# Designing a minibinder for ubiquitin ligase sinat5

Target, ubiquitin ligase sinat5: MSHLHCPACQGELDSRSRETTCSQCQARFQIRALCPTCRQELERLKACGAVDYFCNHCNSLVSKRAVVFEVSPLAGN

Starting binder: SLKEKIVNLLSDEKLKRKLRKFLRKVEKEEKFDEKVYEKLKRFLKDNPQITSSKNAFSLLIYFFYKRDANARYIDLYHEYQQ

Predicted complex (target, then binder):
Amino acid sequence: MSHLHCPACQGELDSRSRETTCSQCQARFQIRALCPTCRQELERLKACGAVDYFCNHCNSLVSKRAVVFEVSPLAGN
Amino acid sequence: SLKEKIVNLLSDEKLKRKLRKFLRKVEKEEKFDEKVYEKLKRFLKDNPQITSSKNAFSLLIYFFYKRDANARYIDLYHEYQQ
């Protein structure tokens, strides 16, 4: 499935949020969810423990499995 | 508007008018609650051409989700994918 790892320490990162903190090294990251078709950033649709993705360019729901995730450091690391 | 984006993804003029009327009616609701959800379920069952149009269906689900960020709309979408 989506196995995002902290580039600094290889700890697992939570892809459900746009911003996350690595629990192992406390570094902070932005996690962009990109559409596999058009590569534009997806909107996260959050409700009670579920996260789905919507492409405003393609006008379609995108399954988490198909999402392209990009991890980048946040300022202040 | 999002209503017109959804309607314009359909080609059947009678269906477009039905959807436009439906969306205008539900948009007047102050709260998108279980009654609104049940109306959507009935409308989709009565108009299967909408659920056959992936983009129109996705945008329609998104329309309701933006007003009531509830998983039931996403769950409804996935039910039709089975």

All structures and binding outcomes here are computed predictions, not laboratory measurements.

## Variant 1

Q: With p.Asn70Val and p.Ile74Ser, is the predicted binding stronger or weaker than that of the starting binder, our working design?

A: Weaker. Originally, the binder's loop residue Asn70 grazes target Ala47, and Ile74 in helix 6 rests against target Asp52. The variant cannot be placed reliably. Serine offers less contact surface than isoleucine, which may matter, but either substitution could be responsible.

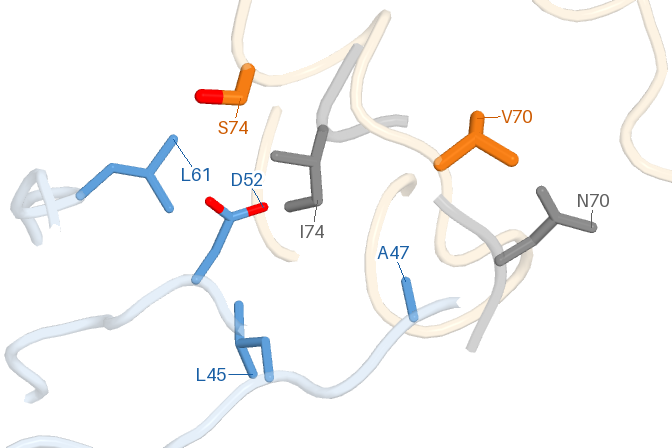
Substitutions p.Ile74Ser and p.Asn70Val near target Leu45, Ala47, Asp52 and Leu61, with old side chains gray, new ones orange and target residues blue. These views use one predicted model apiece and draw its polar contacts as dashes; a bond that most other predictions lack is treated as absent in the text.

## Variant 2

Q: Are p.Ala71Leu and p.Tyr77Glu together expected to enhance or reduce affinity?

A: They are expected to reduce it sharply. In binder helix 6, Ala71 skims target Ala47 and Tyr77 covers target Leu61. No dependable complex emerges. Glutamate is a poor partner for leucine's nonpolar surface, though crowding at binder position 71 is also possible.

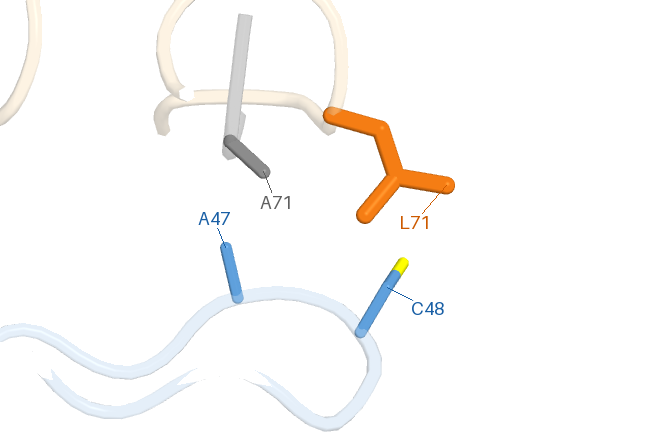
Substitution p.Ala71Leu, laid onto the earlier design's pose, near target Ala47 and Cys48.

## Variant 3

Q: Is the variant with p.Lys5Thr and p.Leu59Tyr a predicted improvement over the working design?

A: No, it is a step backward. Binder Lys5, in helix 1, hydrogen-bonds to target Asn59, while binder Leu59, in helix 5, lies against target Phe54 and Asn59. The new arrangement is uncertain. Threonine may lack the reach, or tyrosine may be too bulky.

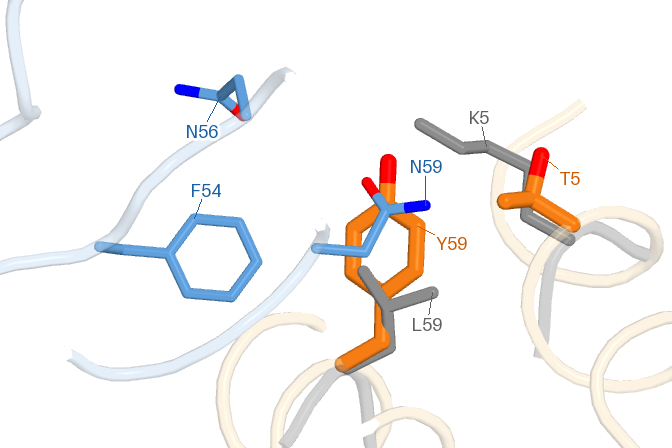
Substitutions p.Leu59Tyr and p.Lys5Thr near target Phe54, Asn56 and Asn59.

## Variant 4

Q: Say we engineer p.Lys5Ala and p.Leu59Tyr into the binder. Gain, loss or no real change in predicted binding?

A: Loss, again without a trustworthy structure. Alanine's side chain cannot reproduce the hydrogen bond from binder Lys5 to target Asn59. This variant and the previous one both remove that lysine and add the tyrosine, so the two effects remain entangled.

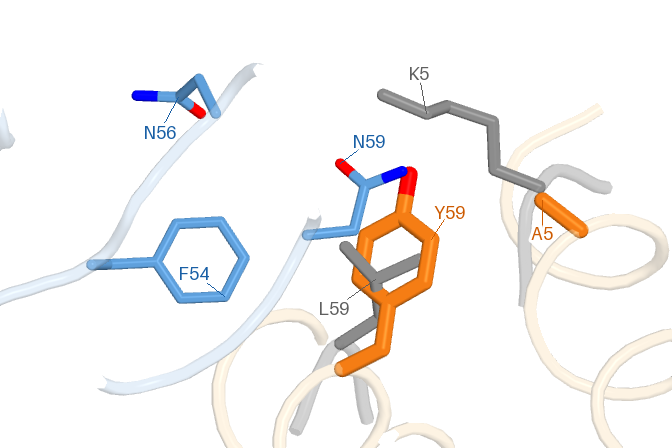
Substitutions p.Leu59Tyr and p.Lys5Ala near target Phe54, Asn56 and Asn59.

## Variant 5

Q: How do p.Leu59Asp and p.Lys66Met alter the modelled interaction?

A: It is greatly diminished, and the binder's placement is unresolved. In helix 5, Lys66 forms a salt bridge with target Glu43, which uncharged methionine cannot preserve. Aspartate also puts a charge where leucine meets the ring of target Phe54. Both are plausible costs.

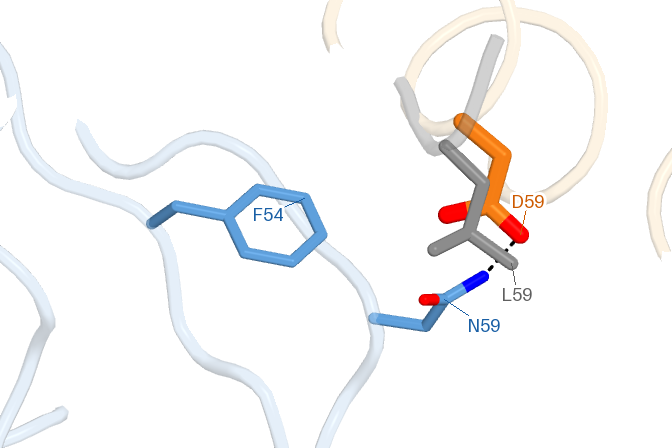
Substitution p.Leu59Asp near target Phe54 and Asn59.

## Variant 6

Q: Does p.Leu59Trp give a stronger or weaker predicted binder than the working design?

A: A weaker one, with no reliable binding geometry. This time the change at binder position 59 stands alone. Together with the tyrosine results, it suggests that the space beside target Phe54 and Asn59 accepts leucine more readily than a large ring.

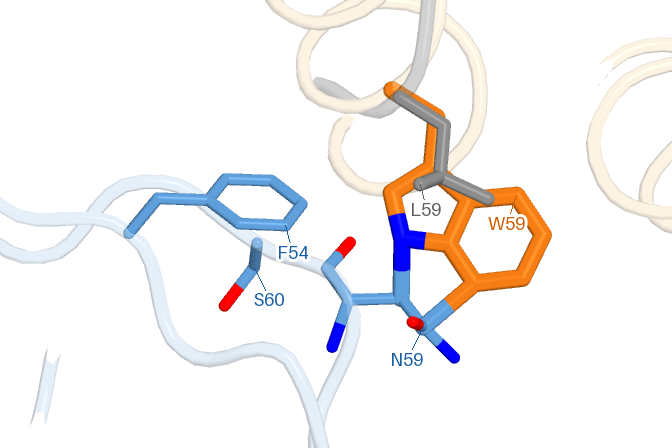
Substitution p.Leu59Trp near target Phe54, Asn59 and Ser60.

## Variant 7

Q: Is combining p.Tyr62Ser and p.Tyr77Ile expected to enhance or reduce affinity?

A: It is expected to reduce it greatly. Binder Tyr62, in helix 5, hydrogen-bonds to target Glu43 and nestles against Glu43, Leu45 and Phe54. Serine is probably too short to span these residues, and isoleucine may cover target Leu61 less well than binder Tyr77. The modelled complex is too uncertain to tell.

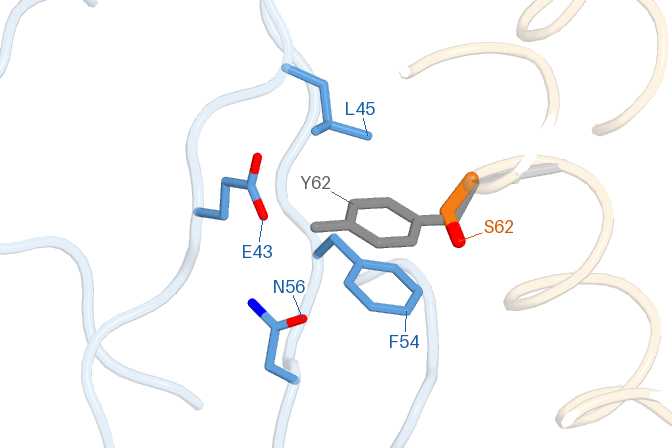
Substitution p.Tyr62Ser, laid onto the earlier design's pose, near target Glu43, Leu45, Phe54 and Asn56.

## Variant 8

Q: Do p.Tyr62Lys and p.Asn70Ser improve predicted binding?

A: No, they set it back. Binder Lys62 forms a salt bridge with target Glu43, hydrogen-bonds to Asn56 and still touches Phe54, but gives up the ring's close fit against Glu43 and Leu45. Binder Ser70 only brushes target Ala47, as asparagine did.

Elsewhere, binder Asn55, Tyr65 and Ile74 gain contacts, while hydrogen bonds vanish between binder Ser58 and the target's Leu61 backbone, and between binder His78 and target Asp52. The gains apparently do not offset the losses.

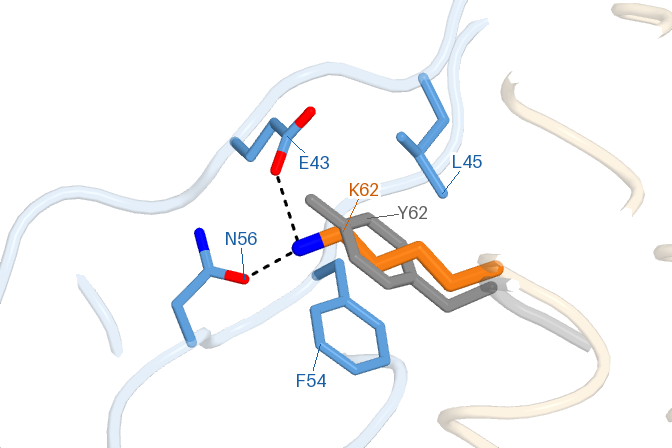
Substitution p.Tyr62Lys near target Glu43, Leu45, Phe54 and Asn56.

## Variant 9

Q: Suppose we introduce p.Leu59Lys and p.Ala71Lys. Gain, loss or no real change in predicted binding?

A: No real change, so the starting binder remains the working design. Binder Lys59 leaves target Phe54 but touches and hydrogen-bonds to target Asn59. Binder Lys71 reaches target Ala50 and forms a salt bridge with Asp52. Binder Asn55 and Ile74 gain contacts, while binder Ser58 and His78 again lose their hydrogen bonds. The exchanges seem to cancel.

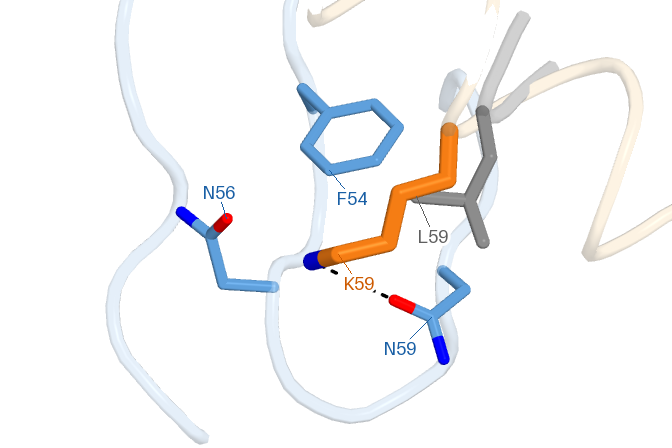
Substitution p.Leu59Lys near target Phe54, Asn56 and Asn59.

## Variant 10

Q: What does p.Ser58Phe do to the modelled interaction?

A: It diminishes it severely. Binder Ser58, in helix 5, sits against target Ser60 and hydrogen-bonds to the backbone of Leu61. The variant has no well-defined position on the target. Phenylalanine lacks the hydroxyl, but its bulk is the likelier problem so close to the target's backbone.

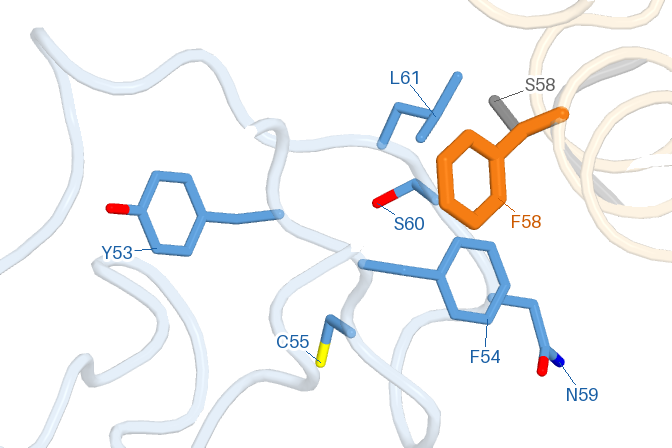
Substitution p.Ser58Phe, laid onto the earlier design's pose, near target Phe54, Asn59, Ser60 and Leu61.

## Variant 11

Q: Is the p.Tyr65Phe variant predicted to bind more strongly or more weakly than the working design?

A: More strongly, and it becomes the working design. Binder Tyr65, in helix 5, touches target Leu45 and hydrogen-bonds to the backbone of Lys46. Phenylalanine gives up that bond but lies along the strand at target Leu45, Lys46 and Ala47. Removing the hydroxyl probably lets the ring settle more closely, and that fit seems worth more than the bond.

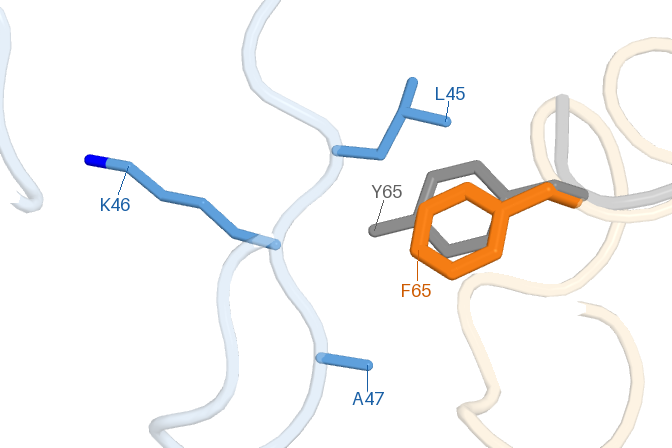
Substitution p.Tyr65Phe near target Leu45, Lys46 and Ala47.

## Variant 12

Q: Should p.Leu59Ala with p.Tyr62His be expected to enhance or reduce affinity?

A: The pair is expected to enhance it, and both join p.Tyr65Phe in the working design. Binder His62 keeps tyrosine's hydrogen bond to target Glu43 and its fit against Glu43, Leu45 and Phe54. Binder Ala59 only grazes target Phe54 and Asn59.

In helix 1, binder Lys5 gains a hydrogen bond to the target's Asn56 backbone, and binder Leu9 meets target Asn59. Smaller side chains may let this helix approach, though neither substitution can be credited alone.

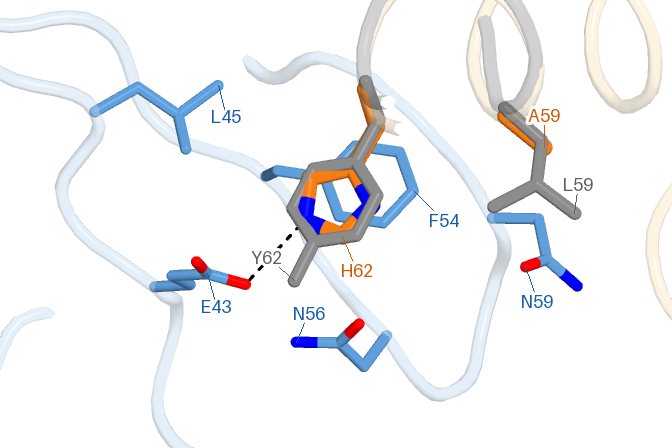
Substitutions p.Tyr62His and p.Leu59Ala near target Glu43, Leu45, Phe54, Asn56 and Asn59.

## Variant 13

Q: Is the variant with p.Leu9Gly and p.Lys54Ala a predicted improvement over the working design?

A: No, it falls behind. Binder Gly9 makes no lasting contact where leucine meets target Asn59. Binder position 54, in helix 5, only skims that residue as either lysine or alanine. Position 9 is thus the likelier cause, particularly as glycine tends to destabilize helices.

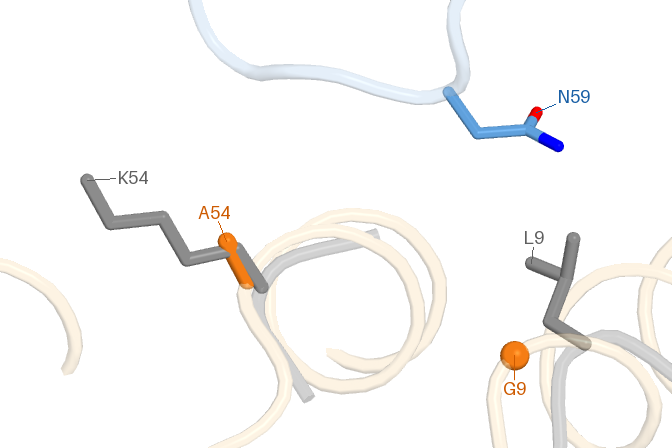
Substitutions p.Leu9Gly and p.Lys54Ala near target Asn59.

## Variant 14

Q: Say we make p.Leu9Ile and p.Ser58Ala. Gain, loss or no real change in predicted binding?

A: Gain, and both enter the working design. Binder Ile9 preserves the contact with target Asn59. Binder Ser58 by now only rests on target Ser60, so alanine sacrifices no hydrogen bond to the target, and it also reaches target Leu61. Binder Ala59 settles against target Asn59 too. A snugger fit may explain the pair's benefit.

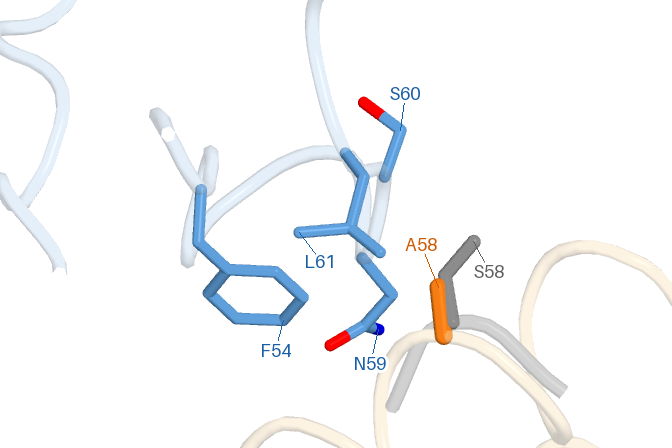
Substitution p.Ser58Ala near target Phe54, Asn59, Ser60 and Leu61.

## Variant 15

Q: How does p.His62Lys alter the modelled interaction?

A: It diminishes it. Binder Lys62 forms a salt bridge with target Glu43, hydrogen-bonds to Asn56 and retains Leu45 and Phe54. However, it no longer lies snugly against Glu43, and binder Ala58 loses target Leu61. As in variant 8, a ring seems to seat the helix better than a flexible chain, even a favorably charged one.

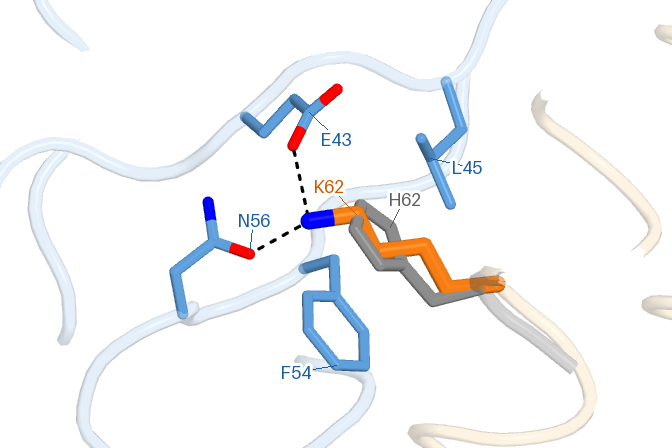
Substitution p.His62Lys near target Glu43, Leu45, Phe54 and Asn56.

## Variant 16

Q: Do p.Asn55Phe and p.Ala69Ile make a stronger or weaker predicted binder?

A: A much weaker one. Binder Asn55, in helix 5, hydrogen-bonds to the backbone of target Cys58 and Asn59. Phenylalanine merely leans on target Asn59, and binder Ala58 loses target Leu61. Binder loop position 69 brushes target Lys46 and Ala47 with either side chain, so the missing backbone bonds are the more likely cause.

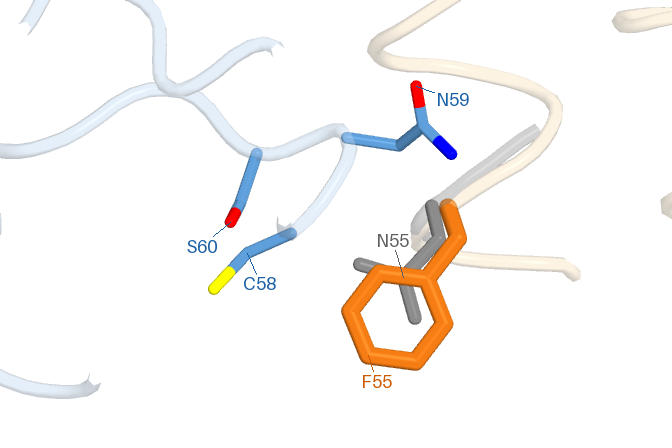
Substitution p.Asn55Phe near target Cys58, Asn59 and Ser60.

## Variant 17

Q: Are p.His62Gln and p.Lys66Glu expected to enhance or reduce affinity?

A: They are expected to reduce it drastically, leaving no credible bound structure. Binder His62 and Lys66 both engage target Glu43. Glutamate at position 66 would replace attraction with repulsion, while glutamine can hydrogen-bond but lacks a ring for target Leu45 and Phe54. Their separate costs are unknown.

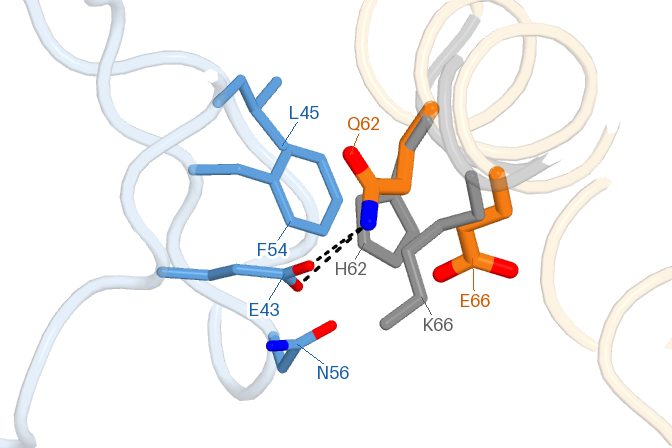
Substitutions p.His62Gln and p.Lys66Glu near target Glu43, Leu45, Phe54 and Asn56.

## Variant 18

Q: Is p.His62Ile a predicted improvement over the working design?

A: No, it is a large step backward. Binder Ile62 retains target Leu45 and Phe54 but loses Glu43 entirely, and binder Ala58 parts from target Ser60 and Leu61. Nonpolar contact alone appears insufficient here.

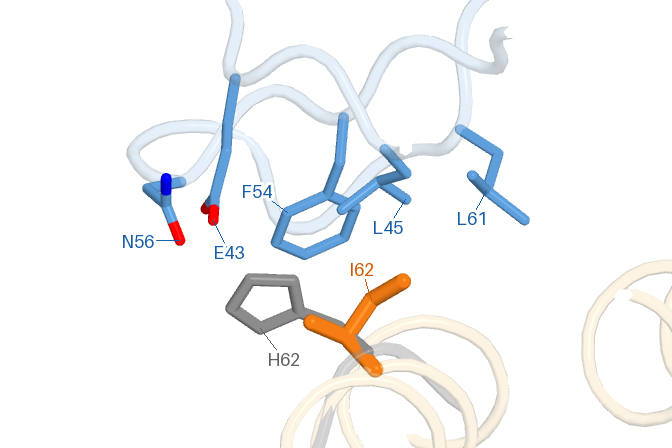
Substitution p.His62Ile near target Glu43, Leu45, Phe54, Asn56 and Leu61.

## What the target wants

The best design is variant 14, carrying p.Leu9Ile, p.Ser58Ala, p.Leu59Ala, p.Tyr62His and p.Tyr65Phe. It is predicted to bind far better than the starting binder, with a confidently modelled interface.

Final binder: SLKEKIVNILSDEKLKRKLRKFLRKVEKEEKFDEKVYEKLKRFLKDNPQITSSKNAFAALIHFFFKRDANARYIDLYHEYQQ

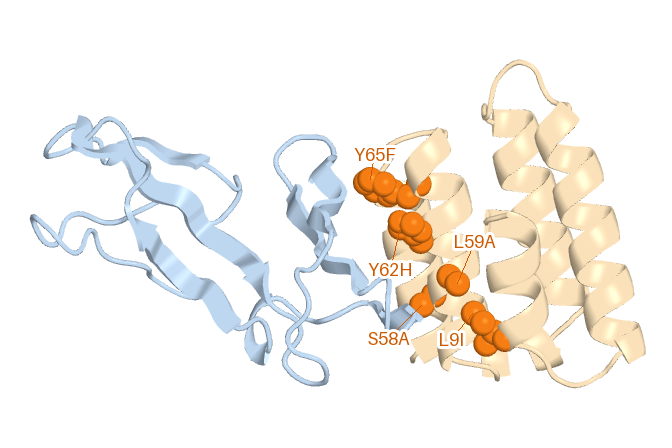
The whole final complex, with the target pale blue, the binder pale orange and side chains that differ from the start as orange spheres.

Binder helix 5 carries most of the interface. At position 62, the predictions favor a polar ring, such as histidine, that hydrogen-bonds to target Glu43 while covering Leu45 and Phe54. They favor phenylalanine at binder position 65 along target Leu45 to Ala47, and small side chains at binder positions 58 and 59 beside target Asn59 to Leu61.

On evidence from paired substitutions, they also favor keeping binder Asn55 for the target's backbone and binder Lys66 for target Glu43. Around the edge, binder Ile9 supplies nonpolar contact with target Asn59, binder Ile74 with target Asp52 and Leu61, and binder Tyr77 with target Leu61.

The predictions disfavor large rings at binder positions 58 and 59, lysine or isoleucine at 62, and probably a ring at 55, glycine at 9 or a negative charge facing target Glu43. An added salt bridge is not enough when the surrounding fit suffers.